Interviewer: The target is UPF0235 protein DWH78_15465, from Planctomycetota, and its sequence, possibly one domain of the whole, is: MTLSESWASCVKHLRGSVATLSELSAALLQTPDGVVIRVYVQPKARREQIVGMHGDRLKLAVTEPPDKGKATAAVLRLLAASVNIAPSQTETIRGDISRQKDVLLRGLTVPQVAAAILEVLKIAR
The starting minibinder is: SPAMRRFLELARRIFERIASGASEEEIERLIRELRRLADEQRSLLHAVLFEIVLRHIREALRRRRAQ

Modelled complex:
């Protein structure tokens, strides 16, 4: 990949990230332990992916059925992989049975999580 | 804005130095300077932009090493 392609790719991503960051930041909360991310979960999807915003939550699709345990585990694995941390660094802190979940991503900052999510959304497009 | 312009100019320079074969020590020094520019703005936007640029810089370096 040439200098022109590397810089051009970076600039395109930076430019596309500004508006999405505003929306995404509503789903992210910095804490001393890491970042809490507010998500909306779509179970039984055709494929696993980070979809985009659903109101003030990040919409995640997982292939597992709506069984609370299976879909929840898949959400934690998808988030861990997306931000490059171990699954043991993830934890549902609002453990309700709904599609709306709050997940702690330990040891990260909001800028780190946001950049990682924006990169995943760029690839999916 | 003038701050954004300075940030983007330094980021572009880092990619130019990578393509020119500059040492990783020089590239790391430039990355630290880029971080200082971003941190001076005390804003989430600049912090996120720095993290995005850093990920692209690291990818460019990995590709250079593979050549």
């Amino acid at each position: 990949m040439t200098l022109s392609e590397s810089w051009a790719s970076c600039v395109k991503h930076l430019r596309g990230s500004v508006a999405t960051l505003s929306e995404l930041s509503a789903a992210l909360l910095q804490t001393p332990d890491g970042v809490v991310i507010r998500v909306y979960v779509q179970p039984k999807a055709r494929r696993e992916q980070i979809v985009g915003m659903h109101g003030d939550r990040l919409k995640l699709a997982v292939t597992e059925p709506p069984d609370k345990g299976k879909a929840t585990a898949a959400v934690l694995r998808l988030l861990a992989a997306s931000v490059n941390i171990a699954p043991s660094q993830t934890e549902t802190i609002r453990g309700d049975i709904s599609r709306q979940k709050d997940v702690l991503l330990r040891g990260l900052t909001v800028p780190q999580v946001a950049a990682a999510i924006l990169e995943v959304l760029k690839i999916a497009r | 804005s003038p701050a954004m312009r300075r940030f983007l100019e330094l980021a572009r320079r880092i990619f130019e130095r990578i393509a020119s074969g500059a040492s990783e020590e020089e590239i790391e020094r430039l990355i630290r300077e880029l971080r200082r520019l971003a941190d001076e703005q005390r804003s989430l936007l600049h912090a996120v932009l720095f993290e995005i640029v850093l990920r692209h810089i690291r990818e460019a370096l990995r590709r250079r090493r593979a050549q």
Both the structures and the outcomes discussed here are computed, so treat them as likely but unmeasured. Round one is the mutation E16G. What happens?

Designer: The modelled interface stays level, and the parent is unchanged. Glu16 sits on the binder's helix 1, where its side chain rests against the target's Leu3. Glycine has no side chain and loses that contact. Since the prediction hardly moves, the contact is probably worth little.

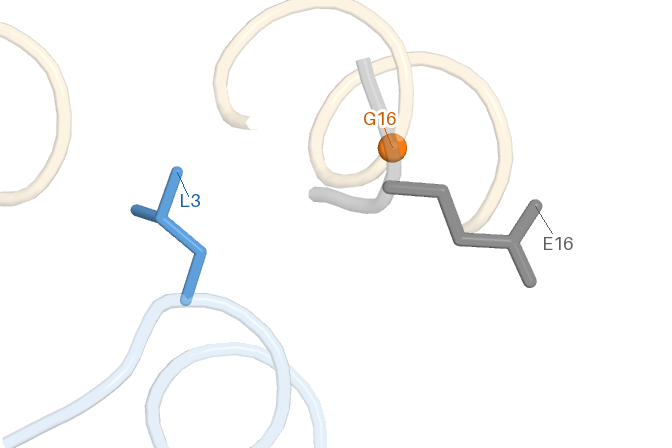
Close-up of E16G, with the old side chain in gray, the new residue in orange and the target's Leu3 in blue. The close-ups each come from a single predicted structure, whose polar contacts are dashed; the discussion ignores those that don't recur across predictions.

Interviewer: The next round changes helix 1 twice, L8I + E16Q. How does the pair fare?

Designer: It neither improves nor deteriorates noticeably, so the parent stays. Leu8 lies at the edge of the target's Trp7 and Leu14; isoleucine settles more firmly against Trp7. Gln16 keeps only a loose touch on Leu3. Leucine and isoleucine are similar in size and greasiness, which may be why so little changes.

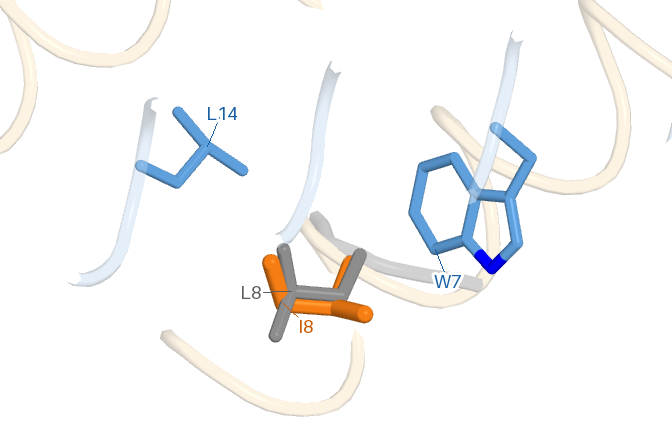
Close-up of L8I beside the target's Trp7 and Leu14.

Interviewer: Now helix 2, with D39E. What does the extra length do?

Designer: Nothing visible: the modelled interface is as good as before, and the parent stands. Asp39 has no steady contact with the target, and neither does Glu39. The mutation keeps the negative charge at a site away from the interface, so a flat result is unsurprising.

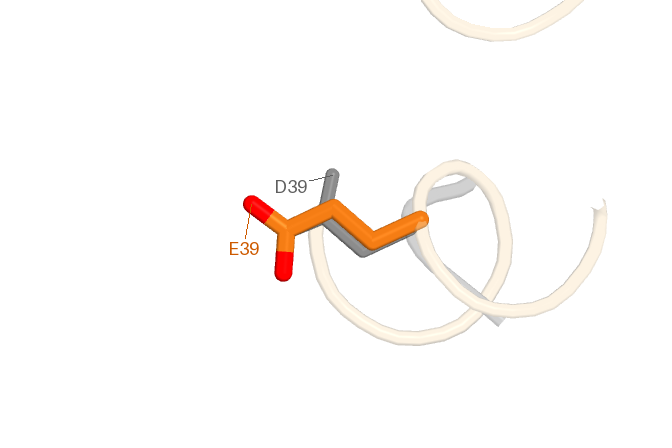
Close-up of D39E, where no target residue is close enough to be drawn.

Interviewer: Over to helix 3 and L44N. Does a polar residue work there?

Designer: The modelled interface deteriorates, and the mutation is dropped. In the parent, Leu44 packs against the target's Pro111. Asn44 holds no steady contact. Nearby, the binder's His56 swaps its packing on the target's His13 for a hydrogen bond and also reaches Ser9, but that doesn't rescue the prediction. The likely cause is the loss of a greasy side chain from a greasy spot.

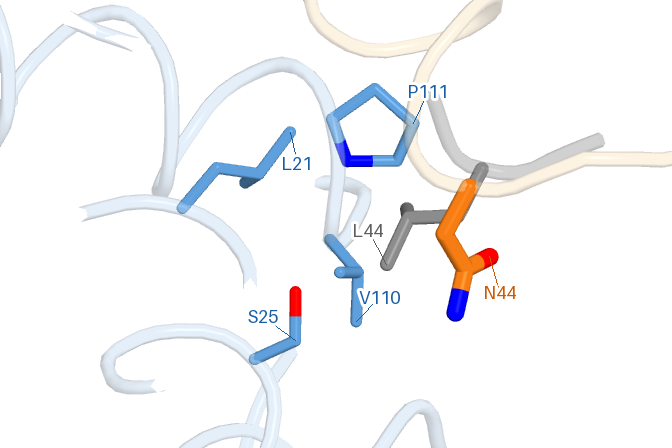
Close-up of L44N near the target's Leu21, Ser25, Val110 and Pro111.

Interviewer: L49S also trades leucine for something polar on helix 3. What is the result?

Designer: The modelled interface improves, and Ser49 joins the parent. Leu49 packs on the target's Leu14, while the smaller serine only grazes it. Meanwhile the binder's Leu44 moves its packing from Pro111 to Leu21. Fewer contacts at position 49 wouldn't predict a gain; perhaps a small side chain simply fits this spot better.

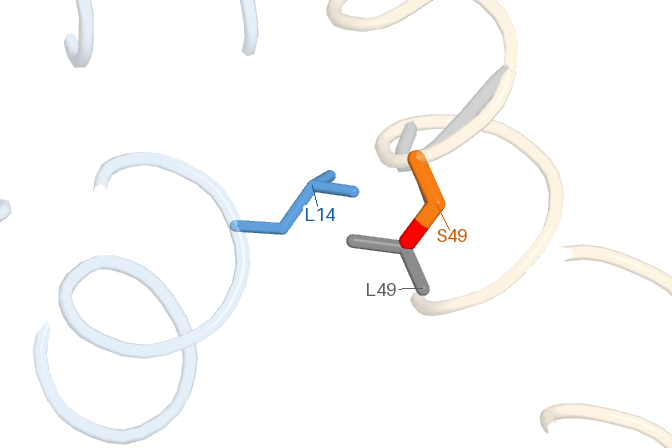
Close-up of L49S beside the target's Leu14.

Interviewer: With Ser49 in place, the next mutation is R55M. What does giving up the charge do?

Designer: The prediction stays where it was, and Arg55 is retained. Arg55, on helix 3, packs on the target's Ala116. Met55 spreads over Ala115, Ala116 and Glu119, and the binder's His56 gains a hydrogen bond to the target's His13. Those extra contacts bring no overall benefit. Both side chains are long, so either may cover this patch adequately.

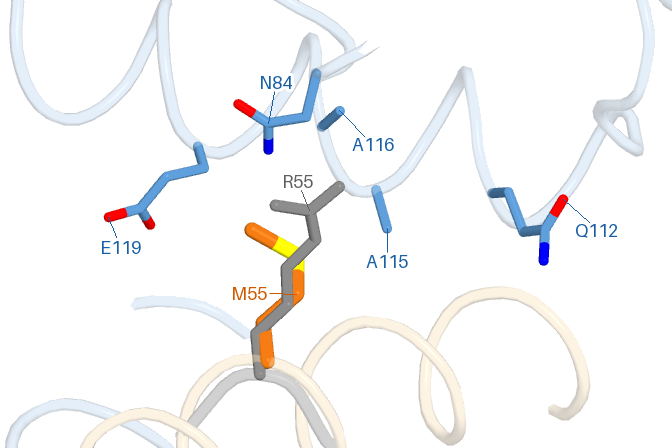
Close-up of R55M near the target's Asn84, Gln112, Ala115, Ala116 and Glu119.

Interviewer: Back to helix 1 for F15H + A19G, made together. What comes of them?

Designer: The modelled interface improves, and both mutations enter the parent. Phe15 packs on the target's Leu3, Ser6, Trp7 and Cys10; His15 keeps only Leu3 and Trp7. Gly19 barely meets Leu3, which Ala19 had packed against. Contacts from the binder's Val53, His56 and Arg63 also fall away. The contact list therefore doesn't explain the gain, and the pair can't be separated here.

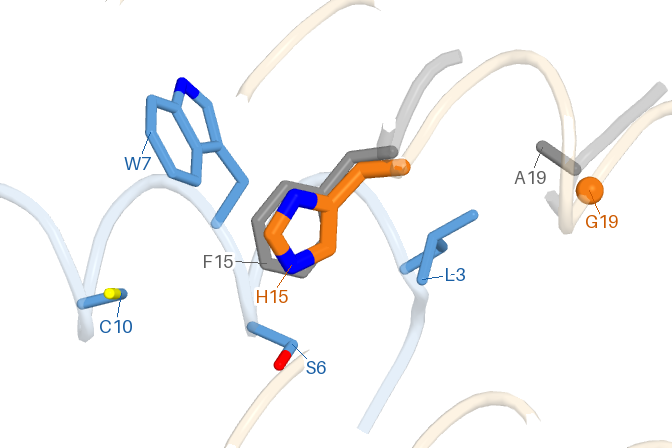
Close-up of F15H + A19G near the target's Leu3, Ser6, Trp7 and Cys10.

Interviewer: I52M + R63H changes two helix 3 positions. How does it compare with that new parent?

Designer: The modelled interface deteriorates, so neither mutation is kept. Met52 touches the same target residues as Ile52: His13, Leu14 and Ala115. Arg63 has only a faint contact with Ser6, and His63 has none that lasts. One possibility is that flexible methionine fills the site less neatly than branched isoleucine, but the contacts don't settle it.

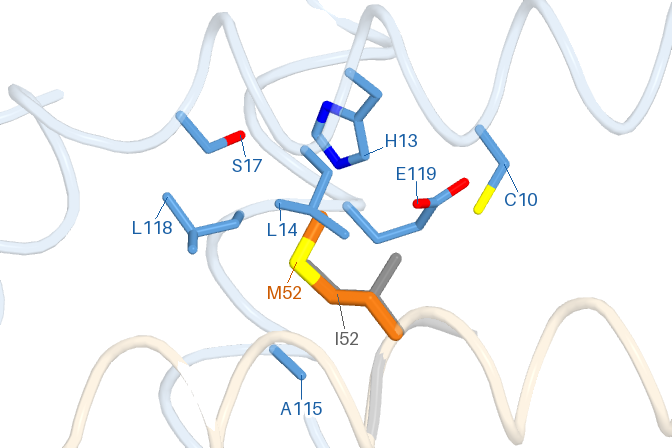
Close-up of I52M among the target's Cys10, His13, Leu14, Ser17, Ala115, Leu118 and Glu119.

Interviewer: H15F + L44V puts phenylalanine back at 15 and shortens 44. Where does that lead?

Designer: The modelled interface deteriorates sharply, and the parent keeps His15 and Leu44. Phe15 recovers its packing on Ser6 and Cys10 beside Leu3 and Trp7, and Val44 still meets Leu21. The binder's Val53 and His56 even pick up contacts. On contacts alone this should look fine, so the drop is unexplained, and either mutation could be responsible.

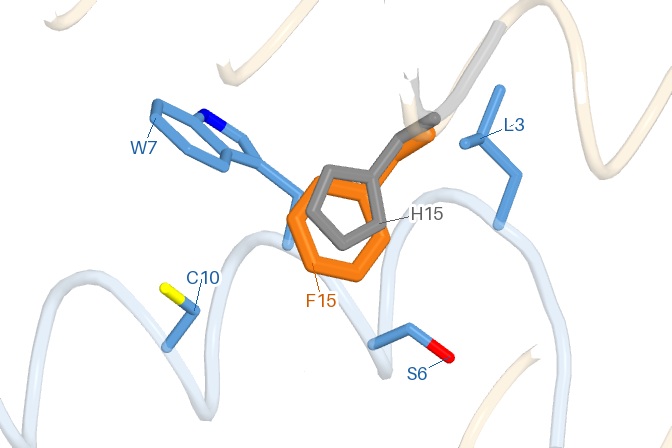
Close-up of H15F near the target's Leu3, Ser6, Trp7 and Cys10.

Interviewer: Next come two larger side chains side by side on helix 3, V48L + S49F. Do they help?

Designer: No, the modelled interface becomes far worse, and both are dropped. Val48 sits against Leu21, Pro111 and Ala115. Leu48 gives up Pro111 but reaches Ala114 and Leu118, while Phe49 packs on Leu14 and Val18. Elsewhere, His15 loses Leu3 and Ile52 loses Ala115. The added bulk probably disturbs neighboring contacts, though the pair doesn't show which residue matters more.

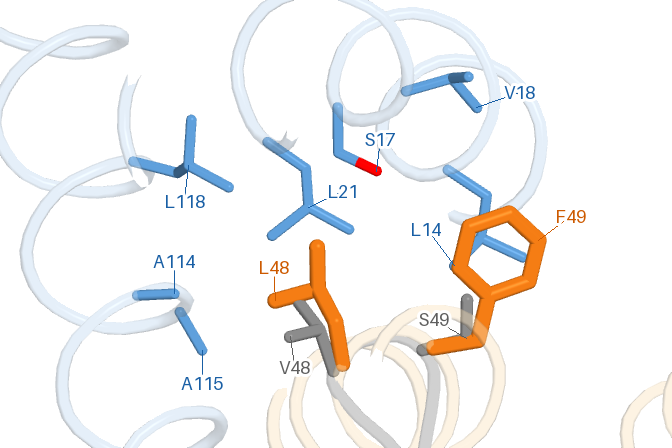
Close-up of V48L + S49F among the target's Leu14, Ser17, Val18, Leu21, Ala114, Ala115 and Leu118.

Interviewer: L45K replaces a greasy residue with a charged one. What is the effect?

Designer: There is no real change in the modelled interface, and Leu45 stays. It packs on the target's Leu21 from helix 3; Lys45 only brushes Val18 and Leu21. Lysine's long chain may let its charge remain in water, which would make the swap tolerable.

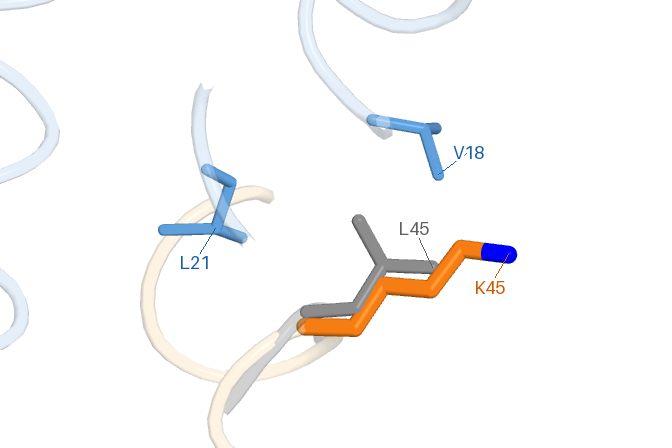
Close-up of L45K near the target's Val18 and Leu21.

Interviewer: V48R + R63A adds a charge at 48 and removes one at 63. How does the parent take it?

Designer: Badly: the modelled interface deteriorates by a wide margin, and the parent is kept. The whole binder shifts on the target. Arg48 abandons Leu21, Pro111 and Ala115 for faint touches on Ser17, Ile123 and Ala124, and the binder's Ala47 and Glu51 both lose Pro111. A large charged side chain probably doesn't suit Val48's greasy site. Ala63 merely trades one weak contact for another, but its share isn't isolated.

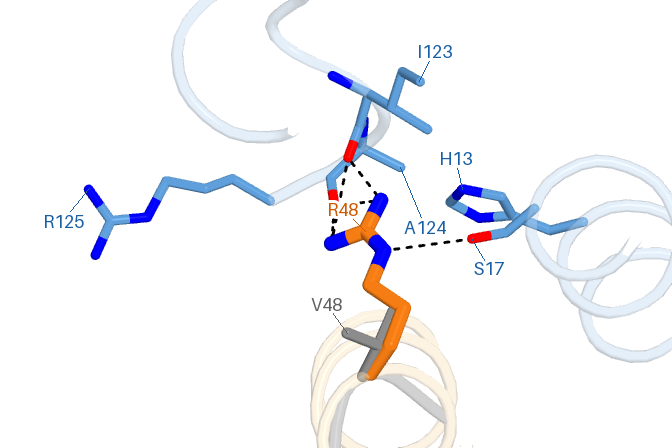
Close-up of V48R, with the old binder laid onto the new pose, near the target's His13, Ser17, Ile123, Ala124 and Arg125.

Interviewer: The next pair is L10F on helix 1 and E59R on helix 3. What do they do?

Designer: The modelled interface improves, and both mutations are carried forward. Position 10 has no steady target contact before or after. Glu59 has none either, but Arg59 forms a salt bridge with the target's Glu119. Replacing a like charge with an opposite one is a plausible source of the gain, though Phe10 could contribute in ways the contacts don't reveal.

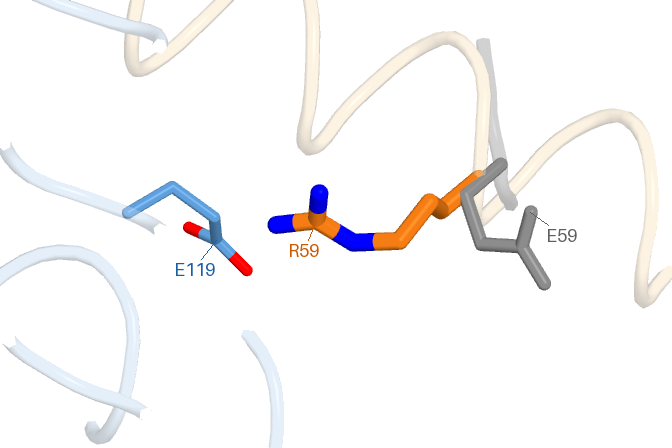
Close-up of E59R beside the target's Glu119.

Interviewer: With Phe10 and Arg59 in the parent, A11Y + S49N comes up. What is the verdict?

Designer: The modelled interface deteriorates severely, and both are rejected. Ala11 packs on the target's Trp7 and Ser49 on Leu14; Tyr11 and Asn49 have no steady contacts. The binder shifts, and Ile52 and His56 lose packing too. Tyrosine is much larger than alanine, so crowding against the target is a reasonable suspicion, but Asn49 may share the blame.

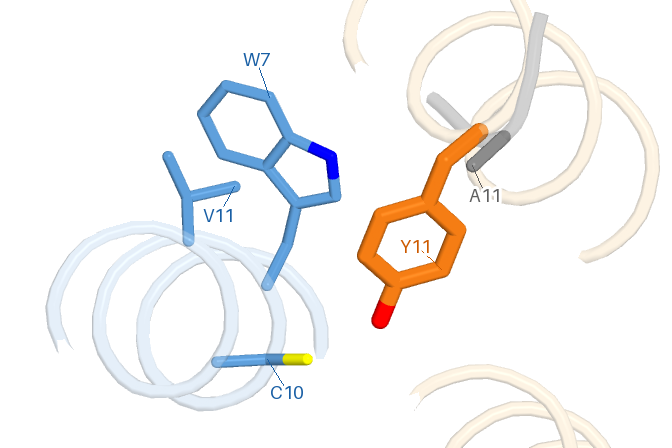
Close-up of A11Y near the target's Trp7, Cys10 and Val11.

Interviewer: A47V + R55A enlarges one helix 3 residue and trims another. Does the trade pay?

Designer: It doesn't; the modelled interface is much worse, and the parent remains. Val47 still packs on Pro111, just as Ala47 does. Arg55 lies loosely along Ala115, Ala116 and Glu119, and Ala55 reaches none of them steadily. Losing that long side chain may hurt, but added bulk at 47 could matter as well.

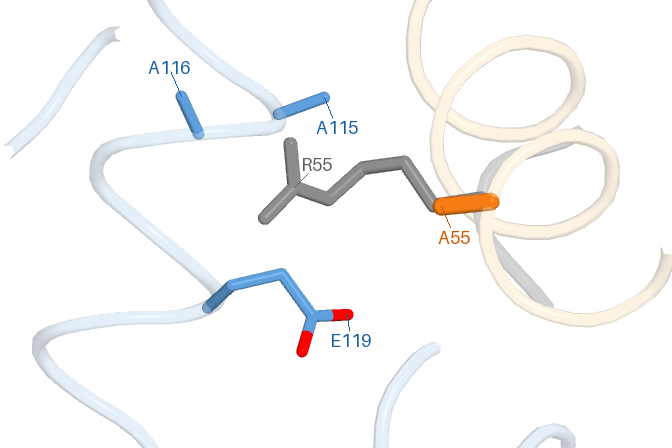
Close-up of R55A near the target's Ala115, Ala116 and Glu119.

Interviewer: And E51K, which reverses a charge on helix 3?

Designer: The modelled interface deteriorates heavily, and Glu51 stays. Glu51 packs on the target's Pro111 and Gln112, whereas Lys51 moves to Ala115. His15 also exchanges its hydrogen bond to the backbone of Leu3 for one to Ser6. Here the mutation stands alone, so the loss belongs to it; the reversed charge is the likeliest reason.

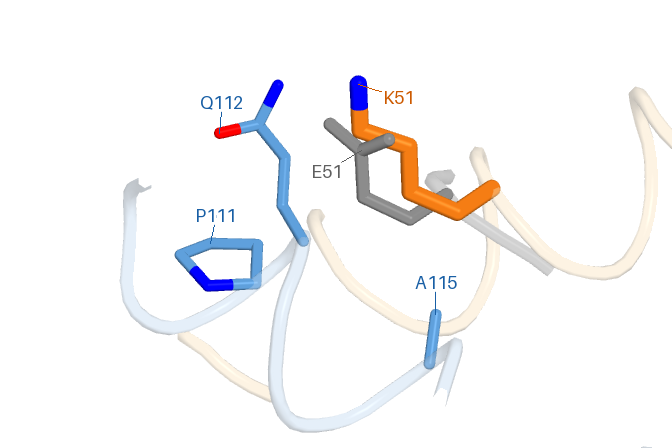
Close-up of E51K near the target's Pro111, Gln112 and Ala115.

Interviewer: That was the last round. Which design comes out on top?

Designer: The parent from the L10F + E59R round, which also carries L49S, F15H and A19G. Its predicted interface is far better than the starting one. The sequence is: SPAMRRFLEFARRIHERIGSGASEEEIERLIRELRRLADEQRSLLHAVSFEIVLRHIRRALRRRRAQ

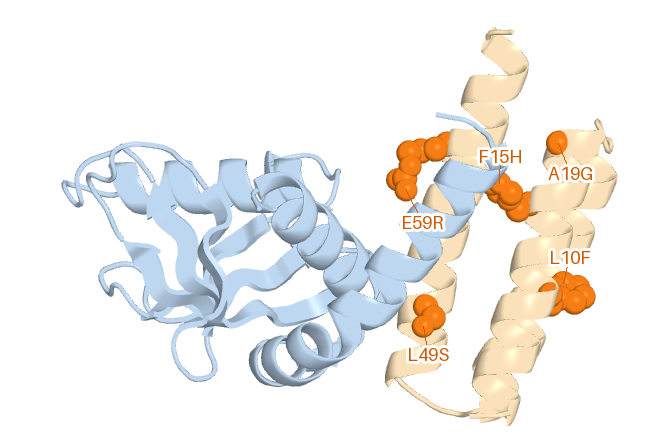
The whole final complex, with the target in pale blue, the binder in pale orange and the side chains that differ from the start as orange spheres.

Interviewer: So what does this target want from a binder?

Designer: The predictions favor a largely greasy helix 3. Leu44 should stay greasy, as asparagine there is costly by itself. Val48 meets Leu21, Pro111, Ala114 and Ala115, and both paired rounds that replace it fail, so a compact greasy residue looks safest. Ile52 also seems worth keeping, with the doubt that its methionine swap came with another change.

Small residues are favored at 49, where serine beats leucine on its own, and probably at 11, beside Trp7. Histidine at 15 appears in the better pairings, but never alone. Glu51 should keep its negative charge, and Arg59 looks useful opposite Glu119. Position 55 accepts arginine or methionine; alanine there is suspect.

Positions 16, 39 and 45 tolerate the changes tried. The main things to avoid are charge at 48, reversed charge at 51 and, more tentatively, extra bulk at 11 or 49. More contacts alone don't guarantee a better prediction.